# Substitutions in a nanobody designed against a bacterial ferredoxin

Target, a bacterial ferredoxin: MKRLEAVRMEQCIGCHSCSLACARLVHKKLSWNTAGIRISSAGGLTTGFEARLCVACDPAPCAEVCPTQALKQRKGGGVIVKHDKCIKCGKCAEVCPVDAIYYETESDLPYLCIHCGRCVPFCPHNCIELREIPTHEEE

Starting nanobody, numbered sequentially like the target: QVQLQESGGGLVQAGGSLRLSCKASGIHIHNYFMTWYRQAPGKERELVALIKINGHPFTVDSVKGRFTISRDNVQNTVYLEMNNLKPEDTAVYYCNAFDLRYRRYYWGQGTQVTVSS

Predicted starting complex, target first:
């Protein structure tokens, strides 16, 4: 199973190309409001940026609390999103351990990274990658 | 070896209180998000409460205001304070730890909570 990971954020320039690519390629929107990856400053005098995105939980708390299965547990981690089943209750965003489920204000629907990797080529400094998640339970 | 050990379950009358404990060994719980699940006979396991890595709690609506999750990083223990218990809270309660970085997870063996009417 692969997931999107922020692997070299010290090289990030804060351009938001990854977020824009996500919104345009996956959701066909012109704004970041549907992007599953969000970039913010790490704060202080550092040049660092942080990426906030879904971490492909298994079990996924967001799927567990969803009353209609608009978010369903994906085999191997993360969730499948079916917006047509969403009753807009907000519970998935509230429960997310990393706060990476974003409700888009006009549709009132949840958006999160689905680990498709379409944003990866748009980072000019290669800060994000699809990576294999280790499946070993202990070492 | 990682182990999660639940304790504090038992038989209690409706309206009563219990405090469940989940003591971890082999991990430091501050690096994990910690969750309580429960499973009633003949039903699927369901989420009850979790505590995020940053310490913020979440509880499901059916127990909101009655159950409180907390953690003690020094004792490496997660608690579930259960108040105003109802017969529908009867279940085996399980503790779960999940490492977001490596997608490693651990389950406890569970503790039985029985609420008599």
């Amino acid at each position: 199973m692969k997931r999107l990971e922020a692997v070299r954020m010290e090289q990030c320039i804060g351009c938001h190309s990854c977020s824009l690519a996500c919104a345009r390629l996956v959701h066909k929107k012109l704004s970041w409001n549907t992007a599953g990856i969000r970039i913010s400053s790490a704060g202080g005098l550092t040049t660092g940026f942080e990426a906030r995105l879904c971490v492909a939980c298994d079990p996924a708390p967001c799927a567990e609390v969803c009353p209609t299965q608009a978010l369903k547990q994906r085999k191997g981690g993360g969730v499948i999103v079916k917006h047509d089943k969403c009753i807009k209750c907000g519970k998935c965003a509230e429960v997310c351990p990393v706060d990476a489920i974003y409700y888009e204000t006009e549709s009132d629907l949840p958006y999160l990274c689905i680990h498709c990797g379409r944003c990866v080529p748009f980072c000019p400094h290669n800060c994000i990658e699809l990576r294999e998640i280790p499946t070993h339970e202990e070492e | 070896q990682v182990q999660l050990q639940e304790s504090g379950g038992g038989l209690v009358q409706a309206g009563g209180s219990l405090r469940l404990s989940c003591k971890a060994s082999g991990i430091h719980i501050h690096n994990y998000f910690m969750t309580w699940y429960r499973q009633a006979p003949g039903k699927e396991r369901e989420l009850v409460a979790l505590i995020k890595i940053n310490g913020h709690p979440f509880t499901v609506d059916s127990v909101k205001g009655r159950f409180t999750i907390s953690r003690d990083n020094v004792q490496n223990t997660v608690y579930l304070e259960m108040n105003n218990l109802k017969p529908e809270d009867t279940a085996v309660y399980y503790c779960n730890a999940f490492d977001l970085r490596y997608r490693r997870y651990y389950w406890g063996q569970g503790t039985q909570v029985t609420v008599s009417s």

All structures and binding effects described here were predicted by computation, not measured.

## p.Phe33Ile

The p.Phe33Ile variant was predicted to bind more tightly than the starting nanobody and became the working design. In CDR1, Phe33 had touched target Cys57, Pro61 and Pro97, whereas isoleucine reached only Pro97. The gain may have come from CDR2: although binder Lys52 lost a hydrogen bond to target Cys96, binder Ile53 and Asn54 formed new ones to target Pro97 and Asp99.

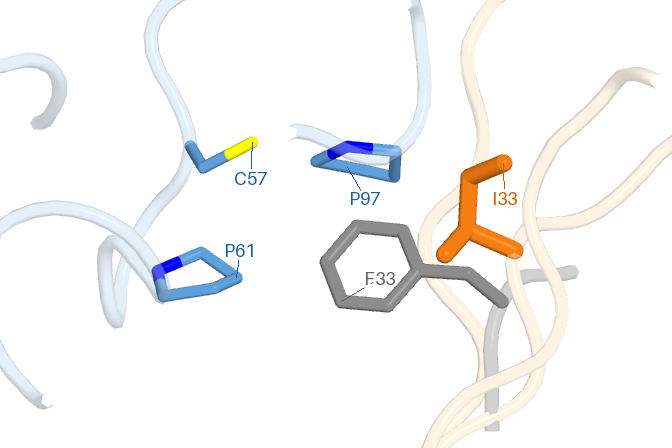
The p.Phe33Ile substitution near target Cys57, Pro61 and Pro97, with the old side chain gray, the new one orange and target residues blue. Dashes in these pictures mark polar contacts in a single prediction; the text counts only contacts that most of the models share.

## p.Arg104Ile

With p.Arg104Ile, predicted binding held steady. This CDR3 arginine had no consistent target contact to lose, and isoleucine only grazed target Glu138. Arginine stayed.

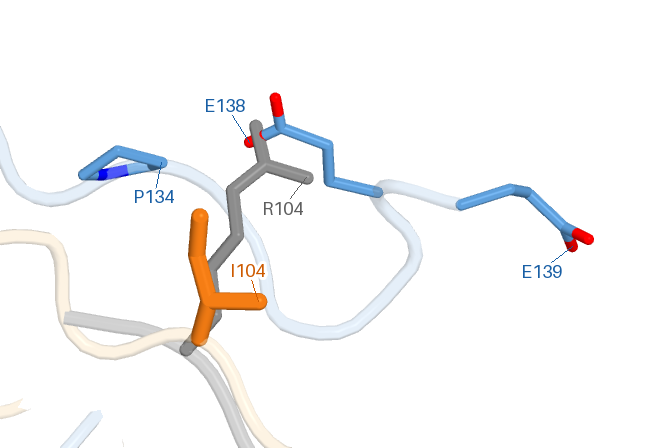
The p.Arg104Ile substitution with target Pro134, Glu138 and Glu139.

## p.Tyr105Phe

Given p.Tyr105Phe, the nanobody was expected to be an unchanged partner. Tyr105 in CDR3 had rested on target Asp58 and Pro59 and hydrogen-bonded to their backbone, while phenylalanine only brushed Asp58. The contacts did not explain why this cost so little. Tyrosine was retained.

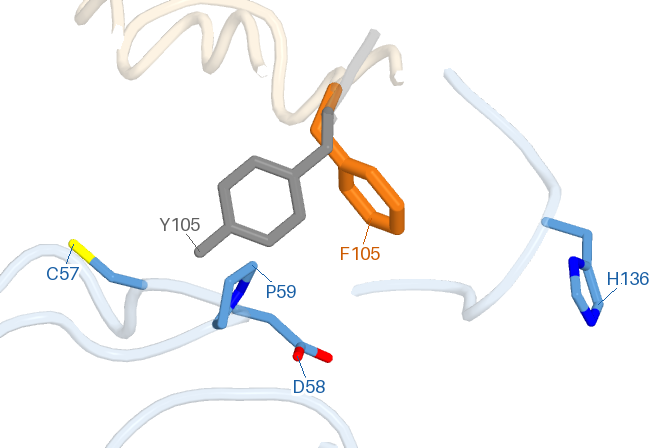
The p.Tyr105Phe substitution with target Cys57, Asp58, Pro59 and His136.

## p.Leu50Tyr/p.Arg103Val/p.Arg104Asn

The modelled complex with p.Leu50Tyr/p.Arg103Val/p.Arg104Asn was far weaker than with the working design, and the variant was dropped. Leu50 in CDR2 had lain against target Pro61 and Val95. Arg103 in CDR3 had touched target Arg3, Ile133 and Pro134 and formed a salt bridge with Glu5. Crowding by tyrosine or loss of arginine's reach could have mattered, but no reliable pose emerged to show either.

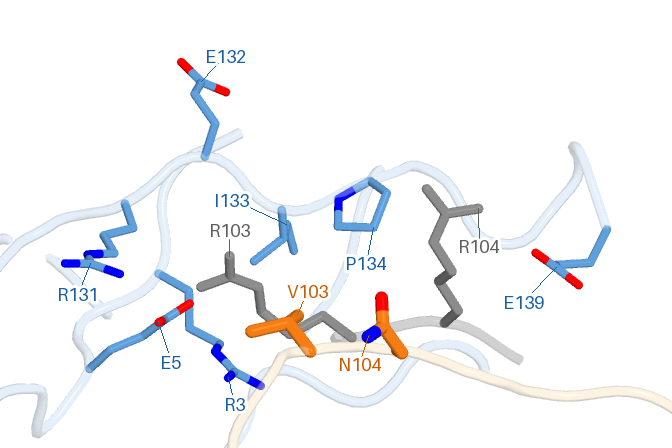
The p.Arg103Val/p.Arg104Asn substitutions with target Arg3, Glu5, Ile133, Pro134 and Glu139.

## p.Ile33Tyr/p.Phe58Tyr/p.Leu100Thr

Computed binding improved with p.Ile33Tyr/p.Phe58Tyr/p.Leu100Thr, and all three were carried forward. Tyr33 recovered the contacts with target Cys57 and Pro61, and Tyr58 in CDR2 added target Val65 to Glu94 and Val95. Thr100 in CDR3 kept a backbone hydrogen bond to target Arg3 but left Val98. Binder Lys52 regained target Cys96 as Ile53 let go of Pro97. Broader aromatic cover of nonpolar surface plausibly helped, though no single substitution could be credited.

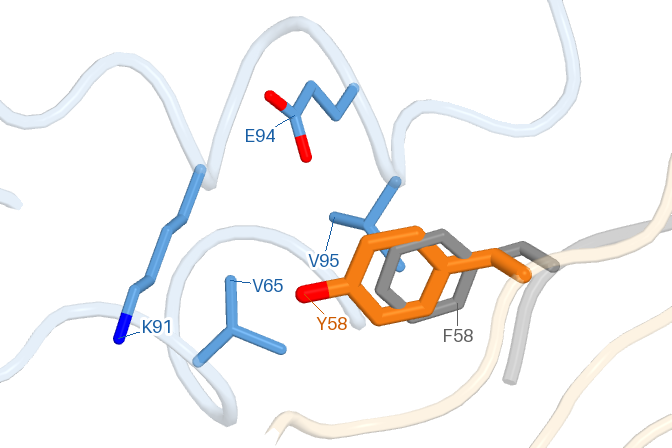
The p.Phe58Tyr substitution with target Val65, Lys91, Glu94 and Val95.

## p.Leu50Asn/p.Tyr58Phe/p.Arg104Tyr

Introducing p.Leu50Asn/p.Tyr58Phe/p.Arg104Tyr gave the target a much looser predicted partner, so none was kept. Asn50 left target Pro61 and scarcely reached Val95, Phe58 kept the tyrosine's contacts, and position 104 moved from target His136 to Glu137. An amide without a hydrogen-bonding partner beside nonpolar surface may have been costly, but the three effects could not be separated.

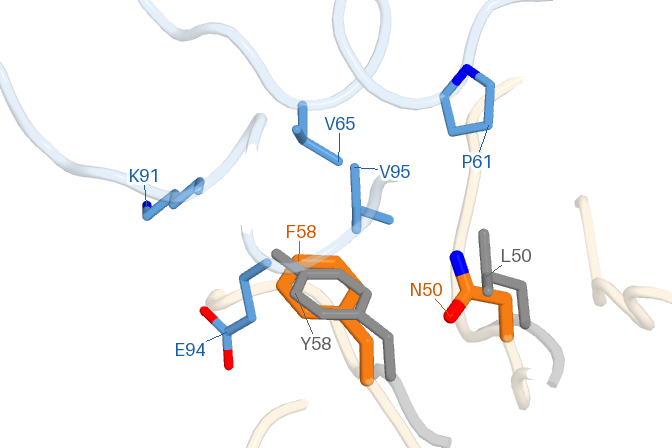
The p.Leu50Asn/p.Tyr58Phe substitutions with target Pro61, Val65, Glu94 and Val95.

## p.Tyr102His/p.Arg103Met/p.Tyr106Arg

The p.Tyr102His/p.Arg103Met/p.Tyr106Arg variant was predicted to bind about as tightly as the working design, which stayed in place. Met103 lacked arginine's hydrogen bond to the target Gly76 backbone, but kept contact with Ala56 and Ile133 and added Arg3 and Pro134. A long, flexible side chain seemed sufficient here, even uncharged. The other two CDR3 positions made little or no contact before or after.

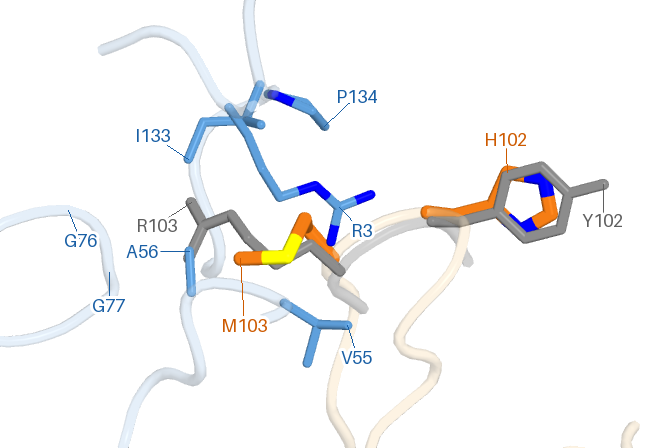
The p.Tyr102His/p.Arg103Met substitutions with target Arg3, Ala56, Gly76, Ile133 and Pro134.

## p.Leu50Gln/p.Ile53Leu/p.Tyr58Trp

With p.Leu50Gln/p.Ile53Leu/p.Tyr58Trp, all in CDR2, modelled binding deteriorated sharply, and the set was discarded. Gln50 and Leu53 gained hydrogen bonds to the backbone of target Val95 and Pro97, respectively, and Trp58 kept the tyrosine's partners. However, binder positions 33 and 50 both lost target Pro61. Larger side chains may have disturbed the fit, though the contacts hardly accounted for so large a drop.

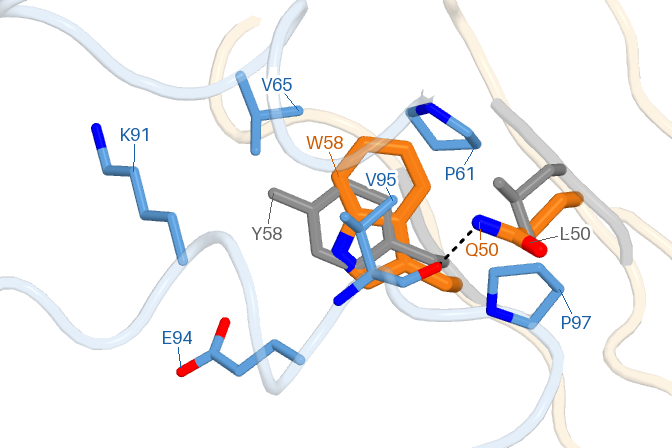
The p.Leu50Gln/p.Tyr58Trp substitutions with target Pro61, Val65, Val95 and Pro97.

## p.Tyr58Gln

On receiving p.Tyr58Gln alone, the nanobody became a far looser predicted partner, and tyrosine stayed. Glutamine still touched target Glu94 and Val95 but no longer Val65. A flexible polar chain was probably a poor replacement for a flat ring covering two valines.

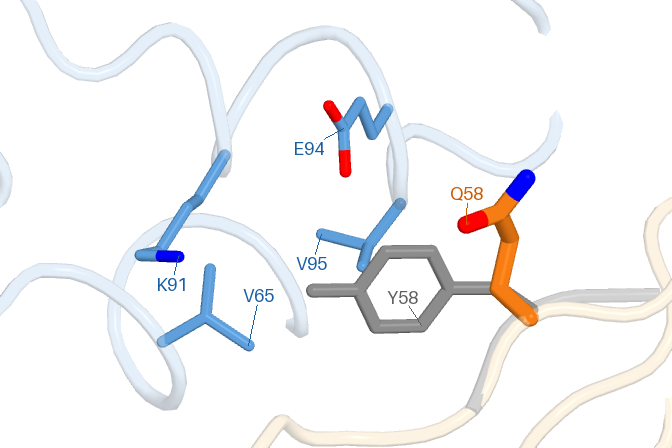
The p.Tyr58Gln substitution with target Val65, Lys91, Glu94 and Val95.

## p.Tyr33Asp/p.Lys52Arg/p.Tyr106Glu

The complex with p.Tyr33Asp/p.Lys52Arg/p.Tyr106Glu was predicted to be less tight than with the working design, so the variant was set aside. Asp33 lost target Cys57 and Pro61 and put a charge beside Pro97, a likely penalty. Arg52 preserved lysine's backbone hydrogen bonds and salt bridge to target Asp99, but not its packing against Cys96 and Pro97. Position 106 remained out of contact.

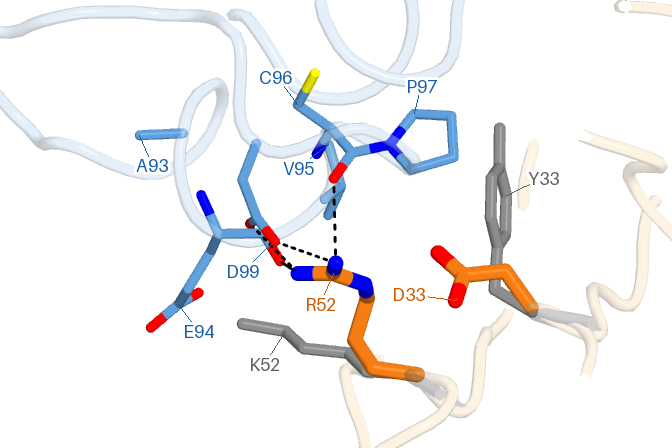
The p.Tyr33Asp/p.Lys52Arg substitutions with target Glu94, Cys96, Pro97 and Asp99, the old binder laid onto the new pose.

## p.Lys52His

Predicted binding declined with p.Lys52His, and lysine was kept. Lys52 had bonded to the backbone of target Glu94 and Cys96 while pairing with Asp99. Histidine lost Glu94 and made only a hydrogen bond to Asp99, and the pose shifted. Being shorter and mostly neutral, it apparently could not serve all three acceptors.

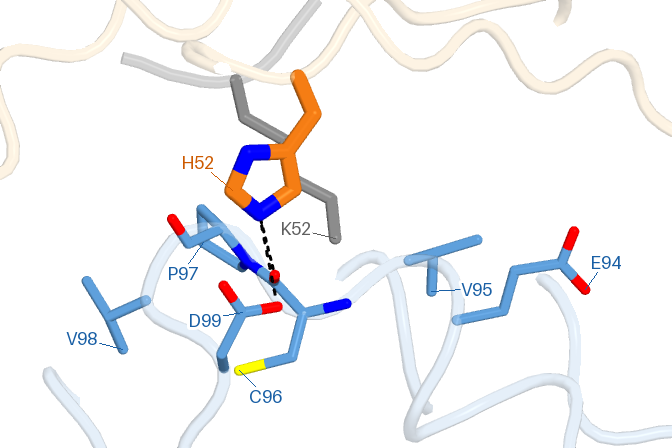
The p.Lys52His substitution with target Glu94, Cys96, Pro97 and Asp99.

## p.Leu50Ser

With p.Leu50Ser built in, the target was expected to find a tighter partner, and this became the working design. Serine gave up target Pro61 and only skimmed Val95. Around it, binder Tyr33 gained a hydrogen bond to the target Val95 backbone, framework Leu47 gained one to target Glu64, and binder Phe98 reached target Val55. A small residue may have let its neighbors settle. That remained tentative, since the Asn50 variant had shown the same Tyr33 bond and fared badly.

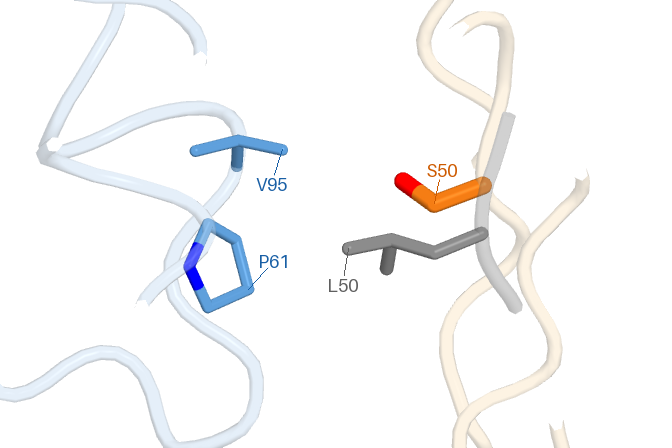
The p.Leu50Ser substitution with target Pro61 and Val95.

## p.Ile53Ser

The p.Ile53Ser variant bound about as tightly as the working design in the model and was not adopted. Neither residue touched the target consistently, so this CDR2 side chain seemed to contribute little by now.

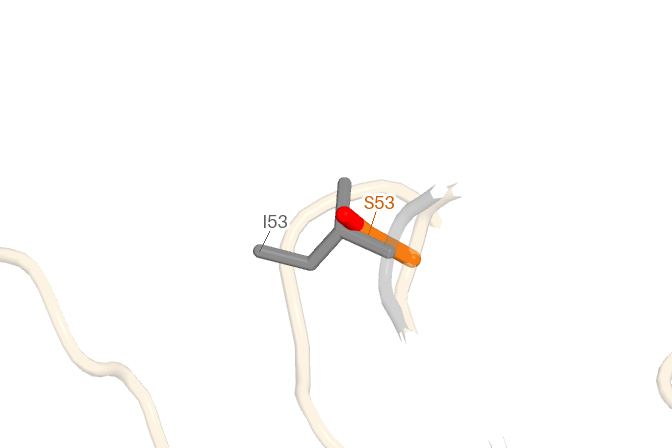
The p.Ile53Ser substitution, with no target residue near enough to draw.

## p.Lys52Gly/p.Phe98Asp/p.Thr100Pro

With p.Lys52Gly/p.Phe98Asp/p.Thr100Pro, computed binding fell steeply, and the variant was abandoned. It could not be placed on the target with confidence. Glycine removed the lysine's polar network, aspartate replaced a CDR3 ring lying on target Val55, Cys57 and Pro97, and proline constrained the loop beside target Val98. Any of these could have contributed.

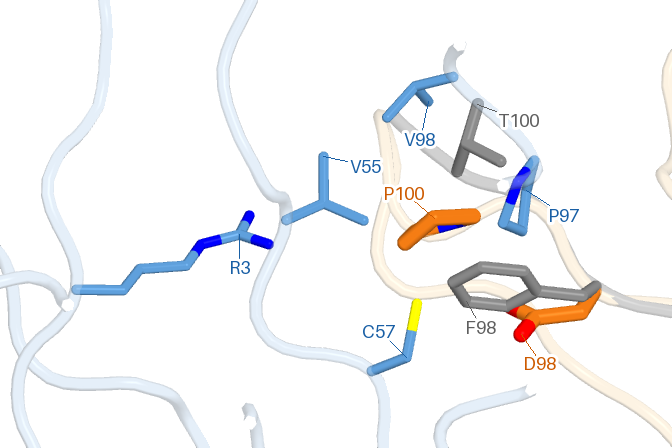
The p.Phe98Asp/p.Thr100Pro substitutions with target Val55, Cys57, Pro97 and Val98, the variant laid onto the earlier design's pose.

## p.Arg104Lys

Substituting p.Arg104Lys left the nanobody an essentially unchanged predicted partner, and arginine remained. Arg104 had formed a salt bridge with target Glu139, whereas lysine merely brushed Glu137. Its partners along the target's acidic tail had varied between models, suggesting a mobile contact of little value.

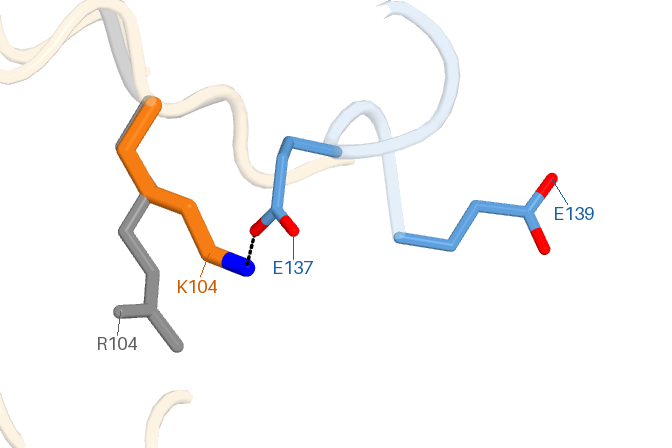
The p.Arg104Lys substitution with target Glu137 and Glu139.

## p.Tyr33Phe

The complex with p.Tyr33Phe was predicted to be about as tight as with the working design, which kept its tyrosine. Phenylalanine still lay on target Pro61 and Pro97 but could not hydrogen-bond to the Val95 backbone. The hydroxyl therefore seemed dispensable, and its bond was unlikely to explain the Ser50 gain by itself.

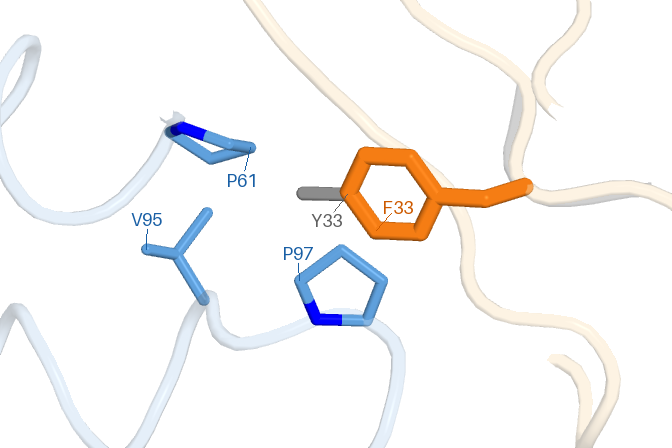
The p.Tyr33Phe substitution with target Pro61, Val95 and Pro97.

## p.Phe98Asn

Modelled binding deteriorated greatly with p.Phe98Asn, which was not kept. Phenylalanine had covered target Val55, Cys57 and Pro97, while asparagine only just reached Cys57. Binder framework residues Tyr37 and Trp107 also lost target Pro59. The ring probably both buried nonpolar surface and steadied neighboring contacts.

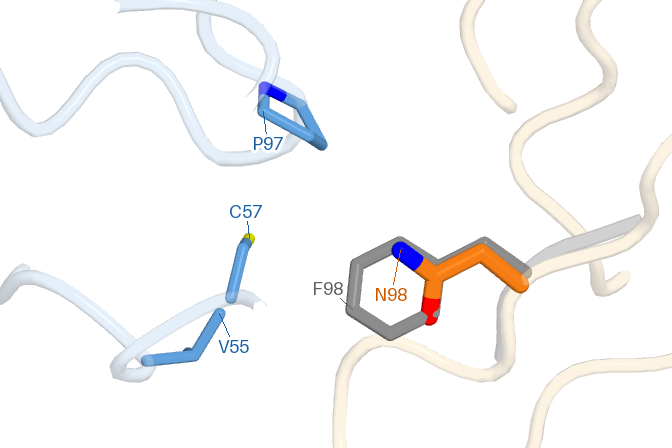
The p.Phe98Asn substitution with target Val55, Cys57 and Pro97.

## The final design and what the target favored

The best design overall carried p.Phe33Tyr/p.Leu50Ser/p.Phe58Tyr/p.Leu100Thr. It was predicted to bind far better than the starting nanobody, with moderate confidence in the modelled interface.

Final sequence: QVQLQESGGGLVQAGGSLRLSCKASGIHIHNYYMTWYRQAPGKERELVASIKINGHPYTVDSVKGRFTISRDNVQNTVYLEMNNLKPEDTAVYYCNAFDTRYRRYYWGQGTQVTVSS

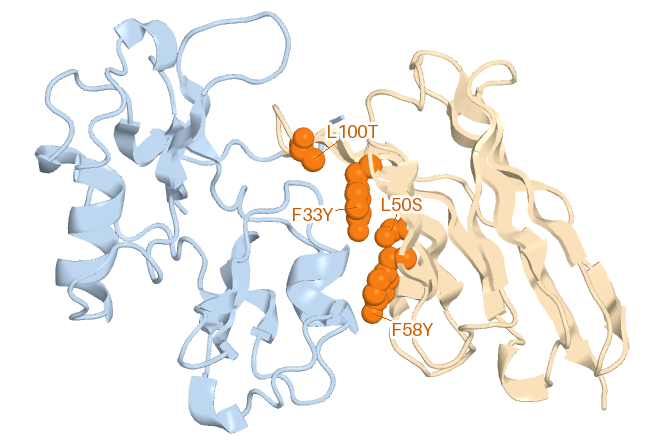
The final complex, with the target pale blue, the binder pale orange and side chains that differ from the start as orange spheres.

The predictions favored nonpolar cover for the target's prolines and valines. The clearest cases were binder Phe98 over target Val55, Cys57 and Pro97, and binder Tyr58 over target Val65 and Val95. Binder position 33, beside target Pro61 and Pro97, accepted either tyrosine or phenylalanine, and isoleucine had served in the earlier setting. Framework Tyr37, Leu47 and Trp107 extended this cover, and Asp61 paired with target Lys91, but none was varied.

At binder position 52, the models favored a long, positively charged lysine that met target Asp99 and the backbone of Glu94 and Cys96. At binder position 50 they preferred a small serine to leucine. Tyrosine, asparagine and glutamine there appeared only in combinations that did poorly. Binder positions 53 and 102 to 106 tolerated several changes without gain.

Above all, the predictions argued against replacing the binder's rings at 58 and 98 with polar side chains, or its Lys52 with a shorter, neutral residue.